# Mutating a helical minibinder against an OB-fold protein

The site posed a problem of mixed chemistry. Its strands and loops displayed aliphatic and aromatic side chains among charged and amide groups. Covering nonpolar surface is generally favorable, but a polar group covered along with it gives up its water and needs a new partner.

The target was a tRNA/helicase-type nucleic acid binding OB-fold protein from Nostocaceae, possibly a single domain of it: MILLLCGCGSWTNTGLNPSPFRLSANATPIKQIQKPQSQEVTVYIQGKVEKIAPLMQRRAYQINDGTGKIWVISQQKNLQIGQEAVFKGKVKYQSIPLAGQDYGEVYLAE

The starting design was a 74-residue minibinder with three helices: GKSFKEIAKELFKEFKEIAEEKLKDGNSKEIREILFEFWIEYELDFEDDPDEKQIEKVIKKFKKKLKKIKKLAQ

Computed backbone of the complex, before any changes:
């Protein structure tokens, strides 16, 4: 077989360094998570910790899965920036009404 | 005097006023990110019925975020 052998020699590590980021069979891409309407929705997500906000009793982790970013409120305390993690959480919405608009965002509560 | 909880509420009110002003001039991604961070931290930190030392720490954190939003580009 000589199919695309020219491609093999021209492949650089920049093209062969795909994101290690693989969604599990049960993981929902963050970009698809929408504001919950009437029923409680629980999802799994998988991604890298990009930001950490310590709360008094919990931690908030911003997770980037390559499709988007979402805040996760969690009891997990040992995660560090750059670490790959899986979360199972309820989809929540935090309303932020300012100047006649709602700047609210969805987040996960584990 | 004012309780620590009342001080935190006043800081949050000031934050909201500044956020509205900055959002009026444009919708900066950085402003929206700080807005959500501050808002969710305020709501969640006070759900946990903090003691005086914890509230003092929260107040320091809120003052830092307030200073940051005042300096961010519009």
């Amino acid at each position: 077989m000589i199919l695309l052998l020219c491609g093999c020699g021209s492949w650089t590590n920049t093209g062969l360094n795909p994101s290690p980021f693989r969604l599990s069979a049960n993981a929902t891409p963050i970009k698809q998570i929408q504001k919950p309407q009437s029923q409680e929705v629980t999802v799994y997500i998988q991604g890298k910790v990009e930001k950490i906000a310590p709360l008094m009793q919990r931690r908030a982790y911003q997770i980037n899965d390559g499709t988007g970013k979402i805040w996760v409120i969690s009891q997990q305390k040992n995660l560090q920036i750059g670490q790959e993690a899986v979360f199972k959480g309820k989809v929540k919405y935090q309303s932020i009404p300012l100047a006649g608009q709602d700047y609210g965002e969805v987040y996960l509560a584990e | 005097g004012k309780s620590f909880k009342e001080i935190a509420k006043e800081l949050f009110k000031e934050f909201k006023e500044i956020a509205e002003e900055k959002l009026k001039d444009g919708n900066s991604k950085e402003i929206r990110e700080i807005l959500f961070e501050f808002w969710i931290e305020y709501e969640l930190d006070f759900e946990d019925d903090p003691d005086e030392k914890q509230i003092e720490k929260v107040i320091k954190k809120f003052k830092k975020k307030l200073k940051k939003i005042k300096k961010l580009a519009q």

All structures and binding effects described here were predicted by computation, and none was measured in a laboratory. A script chose the mutations and applied them to the current lead, initially the starting design. Residues belong to the binder unless identified as the target's.

Candidate 1. Under R32K, W39A and I40Q, all in helix 2, predicted affinity for the target fell sharply. W39 had lain against target Q94, I96, P97 and L98, whereas alanine reached only Q94. Q40 formed hydrogen bonds to target Q94 and Y107, and K32 stayed against target Y103. Losing the broad indole ring was a plausible cause, although the mutations were not separated.

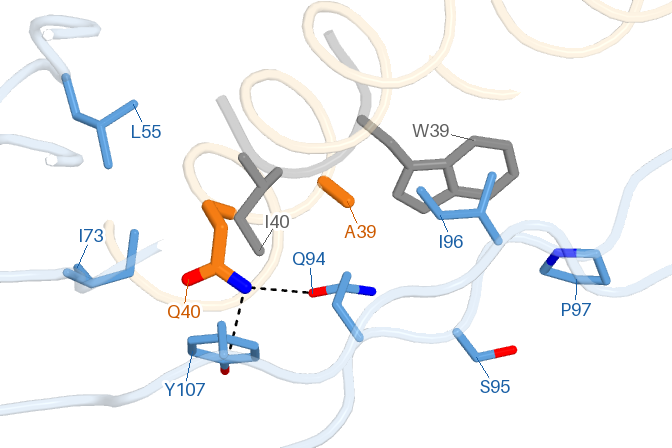
I40Q and W39A near target I73, Q94, I96, P97 and Y107, with old side chains gray, new ones orange and target residues blue. Dashes in these pictures mark polar contacts in a single prediction; the discussion ignores those that don't recur across predictions.

Candidate 2. Under E37F, in helix 2, the modelled interface became neither appreciably stronger nor weaker. Glutamate had formed a salt bridge with target K51 and touched target W71. Phenylalanine instead covered target A53, L55, A60 and W71. The added nonpolar contact may have offset the lost bridge and losses elsewhere. The mutation was not kept.

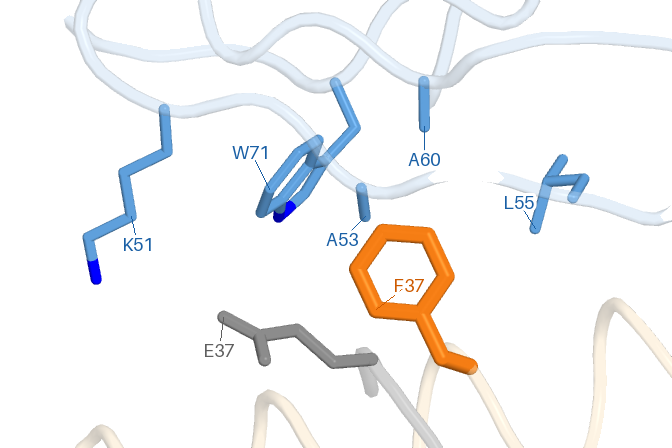
E37F beside target K51, A53, L55, A60 and W71.

Candidate 3. Edited by D48Q, in the loop after helix 2, the binder was predicted to bind about as strongly as before. The side chain exchanged contact with target Q57 and a salt bridge to target R58 for contact with target M56. The bridge therefore seemed dispensable, and the current lead stayed in place.

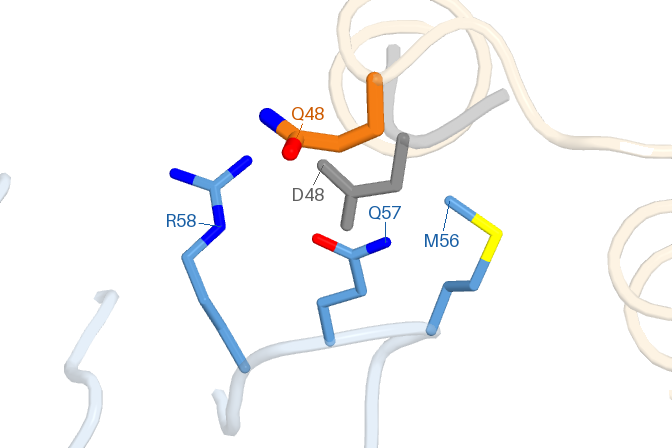
D48Q beside target M56, Q57 and R58.

Candidate 4. The form carrying E37F, I40Q and E43R in helix 2 was predicted to perform far worse than the current lead. F37 covered the same patch as before, and position 43 only grazed target Q94 with either side chain. Q40 hydrogen-bonded to target Y107 but lost isoleucine's contact with target Q94. Suspicion fell on I40Q, shared with candidate 1, though it had not been tested alone.

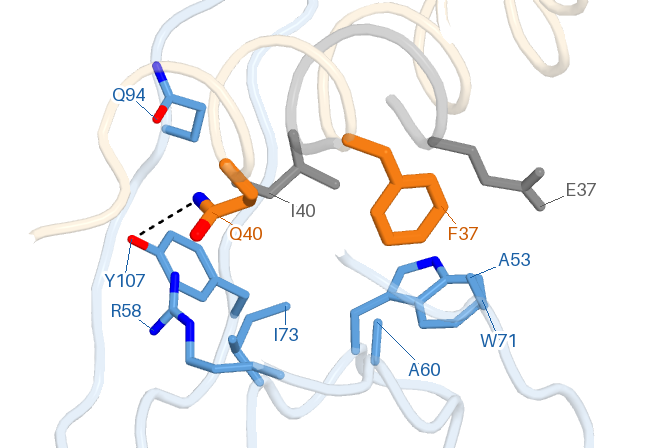
I40Q and E37F among target A53, A60, W71, I73, Q94 and Y107.

Candidate 5. Under E41D and E43R in helix 2 and V58L in helix 3, computed affinity went up. Where glutamate had scarcely reached, the longer arginine hydrogen-bonded to target Q94 and Y107. D41 still touched target L55, L58 had little contact with target M56, and E37 lost its salt bridge. The new hydrogen bonds offered a likely but unproven explanation. All three mutations were carried forward in the new lead.

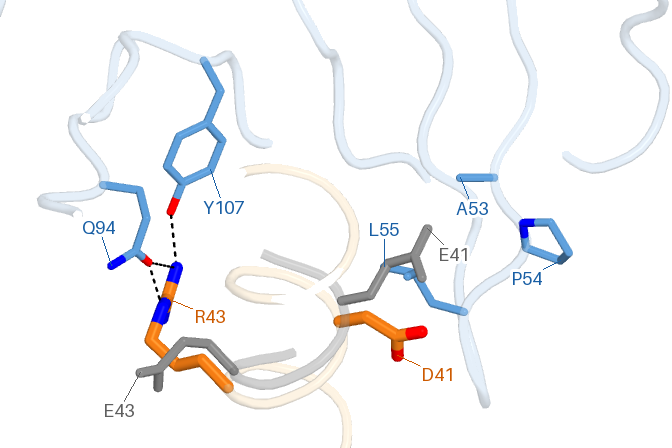
E43R and E41D with target P54, L55, Q94 and Y107.

Candidate 6. Under W39A, L44M and D45Y, all in helix 2, the predicted interface became much weaker. Alanine could not reach target P97 or L98, and M44 kept target R58 but lost target I73. Y45 made no stable contact, whereas aspartate had hydrogen-bonded to the backbone of target M56. Any of these losses could have contributed.

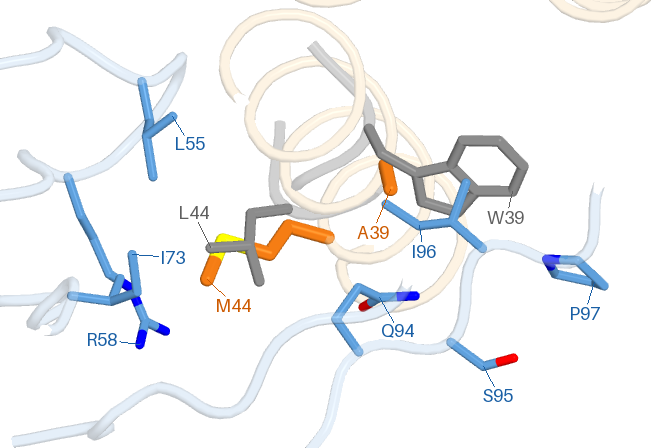
W39A and L44M near target R58, I73, Q94, I96 and P97.

Candidate 7. Edited by I40Q alone, the binder was expected to bind far less strongly. Isoleucine had rested against target Q94 and Y107. Glutamine hydrogen-bonded to target Q94 and lay against target L55 and I73, while neighboring W39 lost target P97. The hydrogen bond probably failed to repay the cost of removing water from an amide in partly nonpolar surroundings.

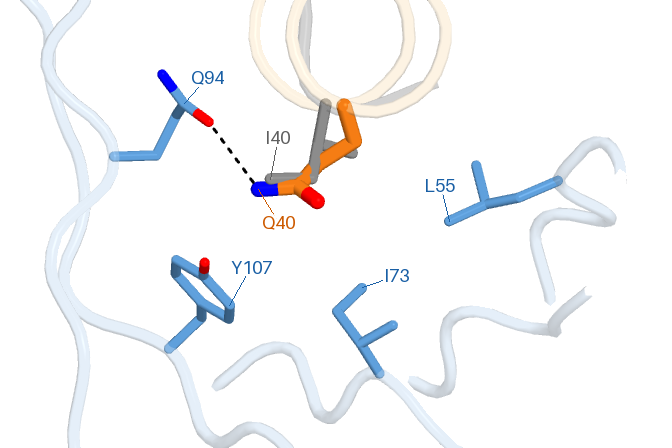
I40Q among target L55, I73, Q94 and Y107.

Candidate 8. The E20I, R32K and I40Q form performed far worse in the predictions than the current lead. In helix 1, I20 still touched target L98 and A99 but lost glutamate's hydrogen bond to the latter's backbone. K32 only brushed target Y103 and E105, and Q40 sat as in candidate 7. Since I40Q alone produced a large loss, little could be concluded about its companions.

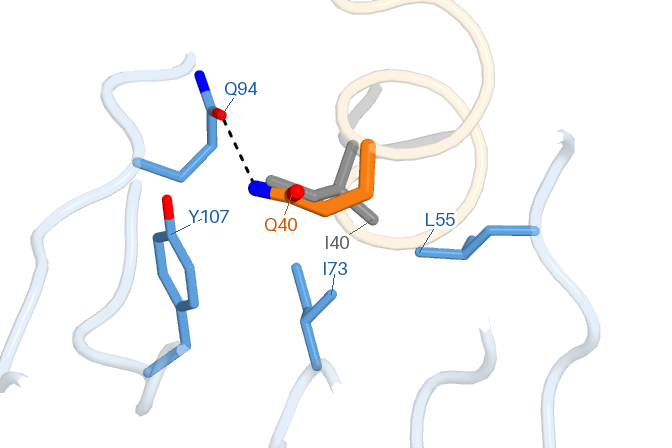
I40Q with target L55, I73, Q94 and Y107.

Candidate 9. Under W39A alone, predicted affinity dropped steeply. The methyl group retained target Q94 and I96 but lost target P97 and L98, and neighboring L35 and F36 also lost contacts. This isolated the importance of the tryptophan, whose large flat ring apparently spanned the target loop as a small side chain could not.

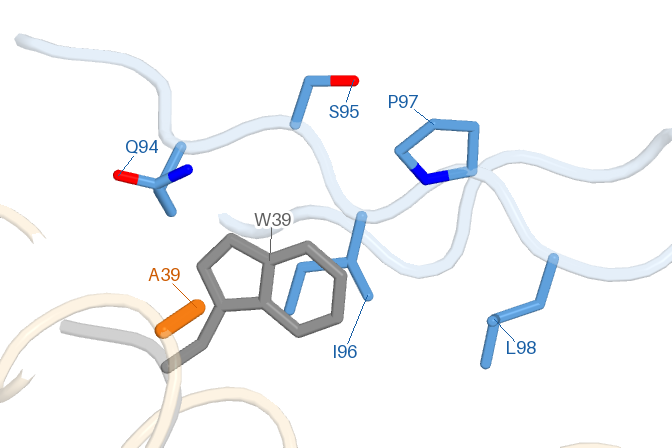
W39A beside target Q94, S95, I96, P97 and L98.

Candidate 10. Under L23Y, in helix 1, the interface was predicted to become far weaker. Leucine had nestled against target L98 and Y103. The candidate could not be placed reliably on the target, so crowding by the larger, more polar tyrosine remained a conjecture.

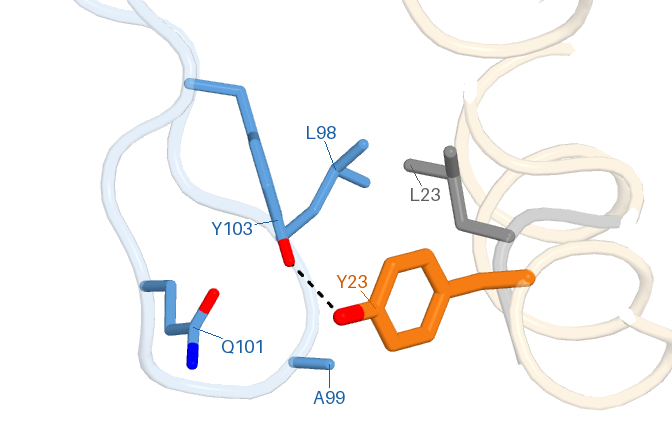
L23Y near target L98, A99, Q101 and Y103.

Candidate 11. Edited by E37F, P50F and F62L, the binder was predicted to bind more strongly. F37 added target L55 and A60 to glutamate's contacts with target A53 and W71. In the loop before helix 3, F50 kept proline's contact with target M56 and extended to target Q57. L62, in helix 3, had no persistent target contact. Greater nonpolar coverage plausibly helped, but E37F had been neutral in the starting design, and no single mutation could be credited. All three passed into the new lead.

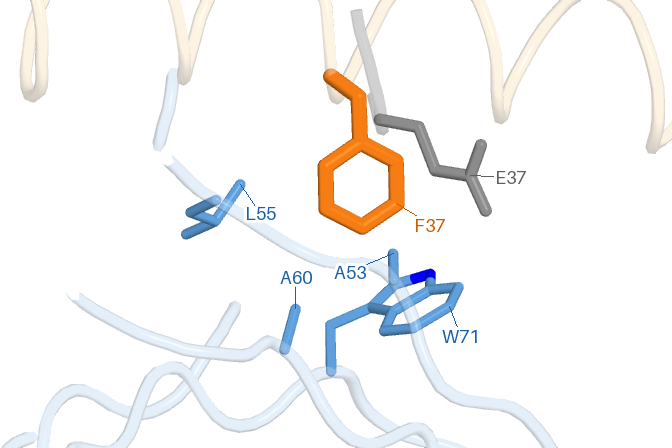
E37F with target A53, L55, A60 and W71.

Candidate 12. The form with R32I, E33M and L35K, early in helix 2, was computed to perform far worse than the current lead. R32 had touched target Y103, E33 had paired with target K51, and L35 had lain against target I96 and L98. No dependable binding arrangement emerged. Removing a salt bridge and placing a charge beside nonpolar side chains were both possible causes.

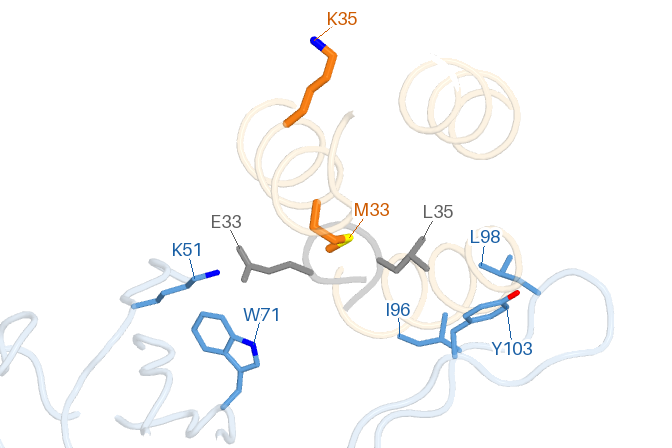
E33M and L35K, overlaid on the earlier design's pose, near target K51, W71, I96 and L98.

Candidate 13. Under A19V in helix 1 and L35N and F36L in helix 2, expected affinity fell greatly. A19 had only skimmed target L98, but F36 had contacted target W71, Q94, E105 and Y107. The new complex was too uncertain to interpret. A polar residue at 35 and the missing ring at 36 may both have eroded the nonpolar face of helix 2.

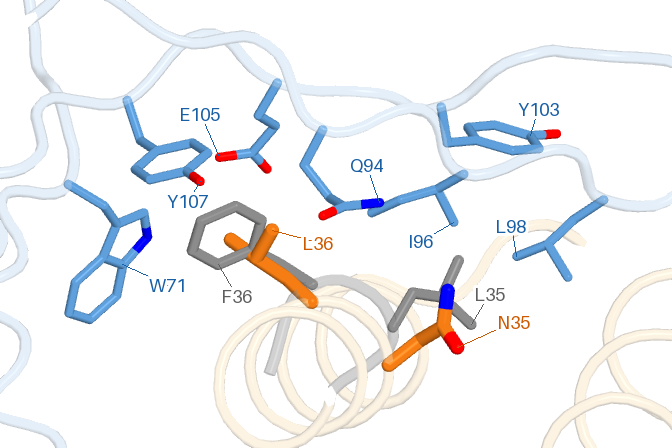
F36L and L35N near target W71, Q94, I96, L98 and Y107.

Candidate 14. Under L23P, the computed interface became much weaker. Proline lost leucine's contact with target L98 and hardly reached target Y103, while W39 lost a hydrogen bond to the backbone of target S95. Lacking a backbone NH, proline may also have distorted helix 1. Together with L23Y, this suggested that the position needed something close to leucine's shape.

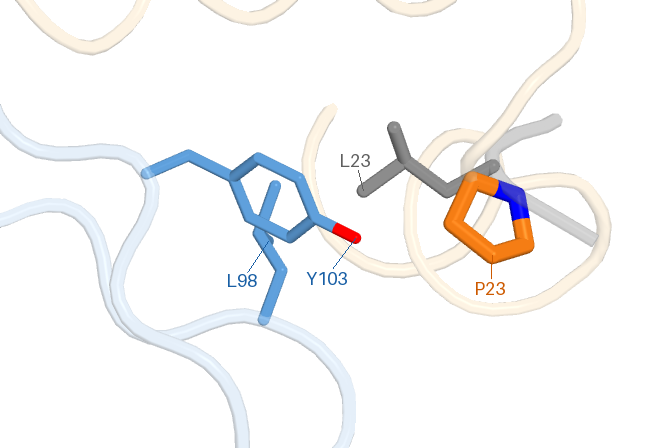
L23P beside target L98 and Y103.

Candidate 15. Edited by I40S, D41L and D45E in helix 2, the binder was predicted to bind much less strongly. In the current lead, I40 touched target L55, I73, Q94 and Y107, whereas D41 and D45 made little or no contact. The candidate's placement was unreliable, but the outcome agreed with I40Q in suggesting that position 40 tolerated polar side chains poorly.

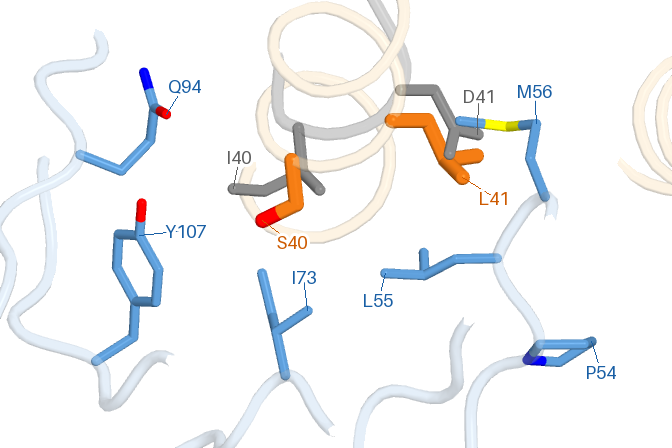
I40S and D41L near target L55, M56, I73, Q94 and Y107.

Candidate 16. The E33V, F36E and R43W form, also mutated in helix 2, was expected to perform far worse than the current lead. It gave up the side chains that had paired with target K51 and hydrogen-bonded to target Q94 and Y107. It also substituted a carboxylate for the ring next to target E105, which could have caused repulsion. No trustworthy complex was available to distinguish these effects.

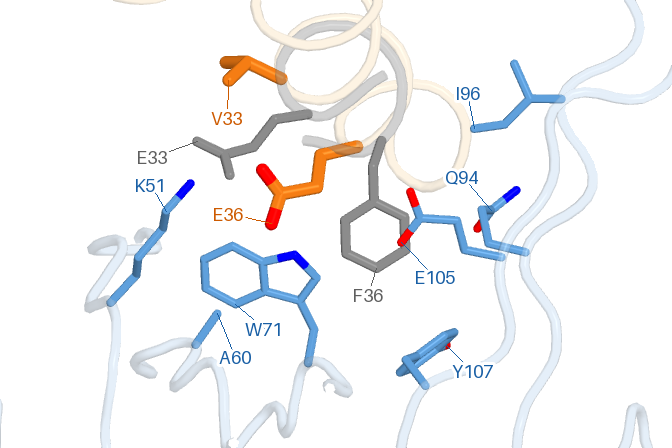
F36E and E33V, overlaid on the earlier design's pose, near target K51, W71, E105 and Y107.

Candidate 17. Under L23K, F36L and L58M, one in each helix, modelled affinity went down sharply. L23 had touched target L98 and Y103, F36 the patch around target W71, and L58 target M56. The new contacts could not be assigned with confidence. Earlier results pointed to position 23, although F36L, shared with candidate 13, was also suspect.

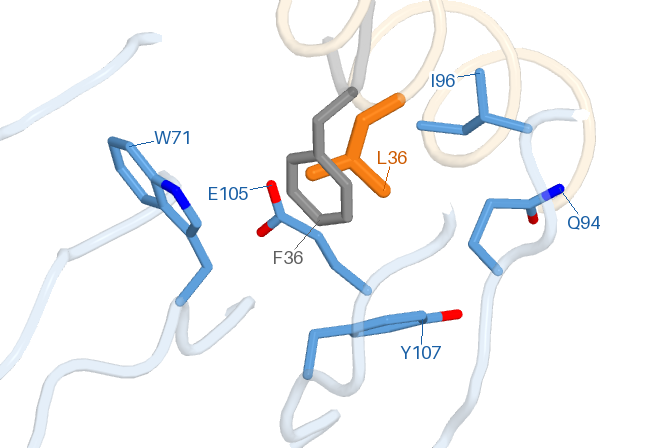
F36L among target W71, Q94, I96, E105 and Y107.

Candidate 18. Under F36W in helix 2 and D48E and F50L in the following loop, the predicted interface became weaker. W36 exchanged target Q94 for target I96 while keeping phenylalanine's other partners. E48 gained a salt bridge to target R58, and L50 lost target M56. The loss was milder than in candidates with leucine or glutamate at 36, consistent with a preference for an aromatic ring, though accompanying mutations clouded every comparison.

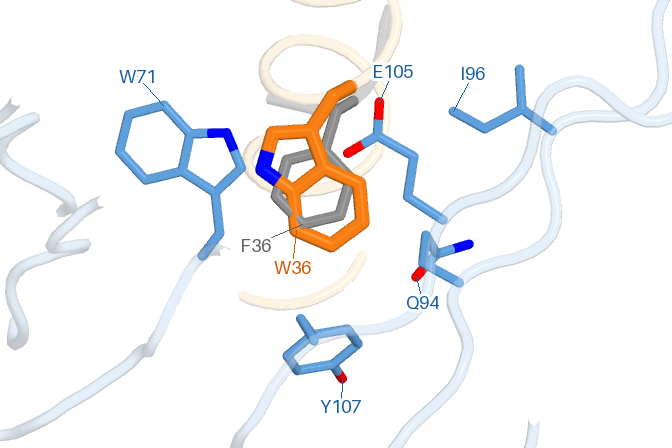
F36W among target W71, Q94, I96, E105 and Y107.

Candidate 19. Edited by D45T, late in helix 2, the binder was predicted to bind more strongly. Neither side chain made steady contact with the target, while R32 lost target Y103 and I40 lost target I73 and Y107. The contacts thus did not explain the gain. The mutation was kept.

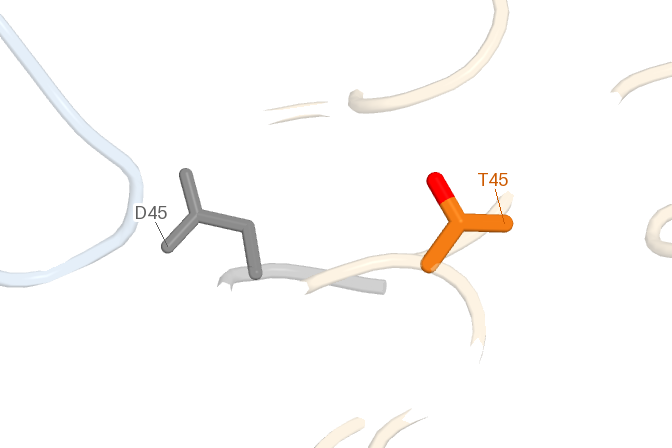
D45T, with the earlier binder overlaid on the candidate's pose and no target residue close enough to draw.

Candidate 19 was the best design overall and was predicted to bind far better than the starting design. It carried E37F, E41D, E43R, D45T, P50F, V58L and F62L.

Its sequence was: GKSFKEIAKELFKEFKEIAEEKLKDGNSKEIREILFFFWIDYRLTFEDDFDEKQIEKLIKKLKKKLKKIKKLAQ

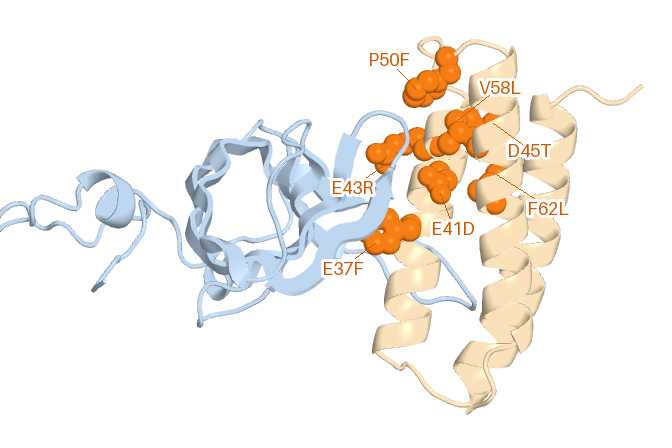
The final complex, with the target pale blue, the binder pale orange and side chains that differ from the start as orange spheres.

The predictions favored a binder that presented a largely nonpolar face of helix 2, supported by helix 1. Single mutations gave the firmest evidence: for a large aromatic at 39 along target Q94 to L98, for isoleucine at 40 near target L55, and for leucine at 23 against target L98 and Y103. Combined mutations gave weaker support to leucine at 35 against target I96 and L98, and to phenylalanine at 36 against target W71 and Y107.

Around this center, the favored combinations placed phenylalanine at 37 over target A53, L55, A60 and W71, phenylalanine at 50 beside target M56 and Q57, and arginine at 43 within hydrogen-bonding reach of target Q94 and Y107. They retained E20 for the backbone of target A99 and E33 for target K51. Threonine was preferred to aspartate at 45 for no evident reason.

The predictions disfavored shrinking W39 to alanine, making position 40 polar, and replacing L23 with tyrosine or proline. Less certainly, they disfavored polar residues at 35 and loss of the ring at 36. A new hydrogen bond was no substitute for nonpolar packing at the center of this site.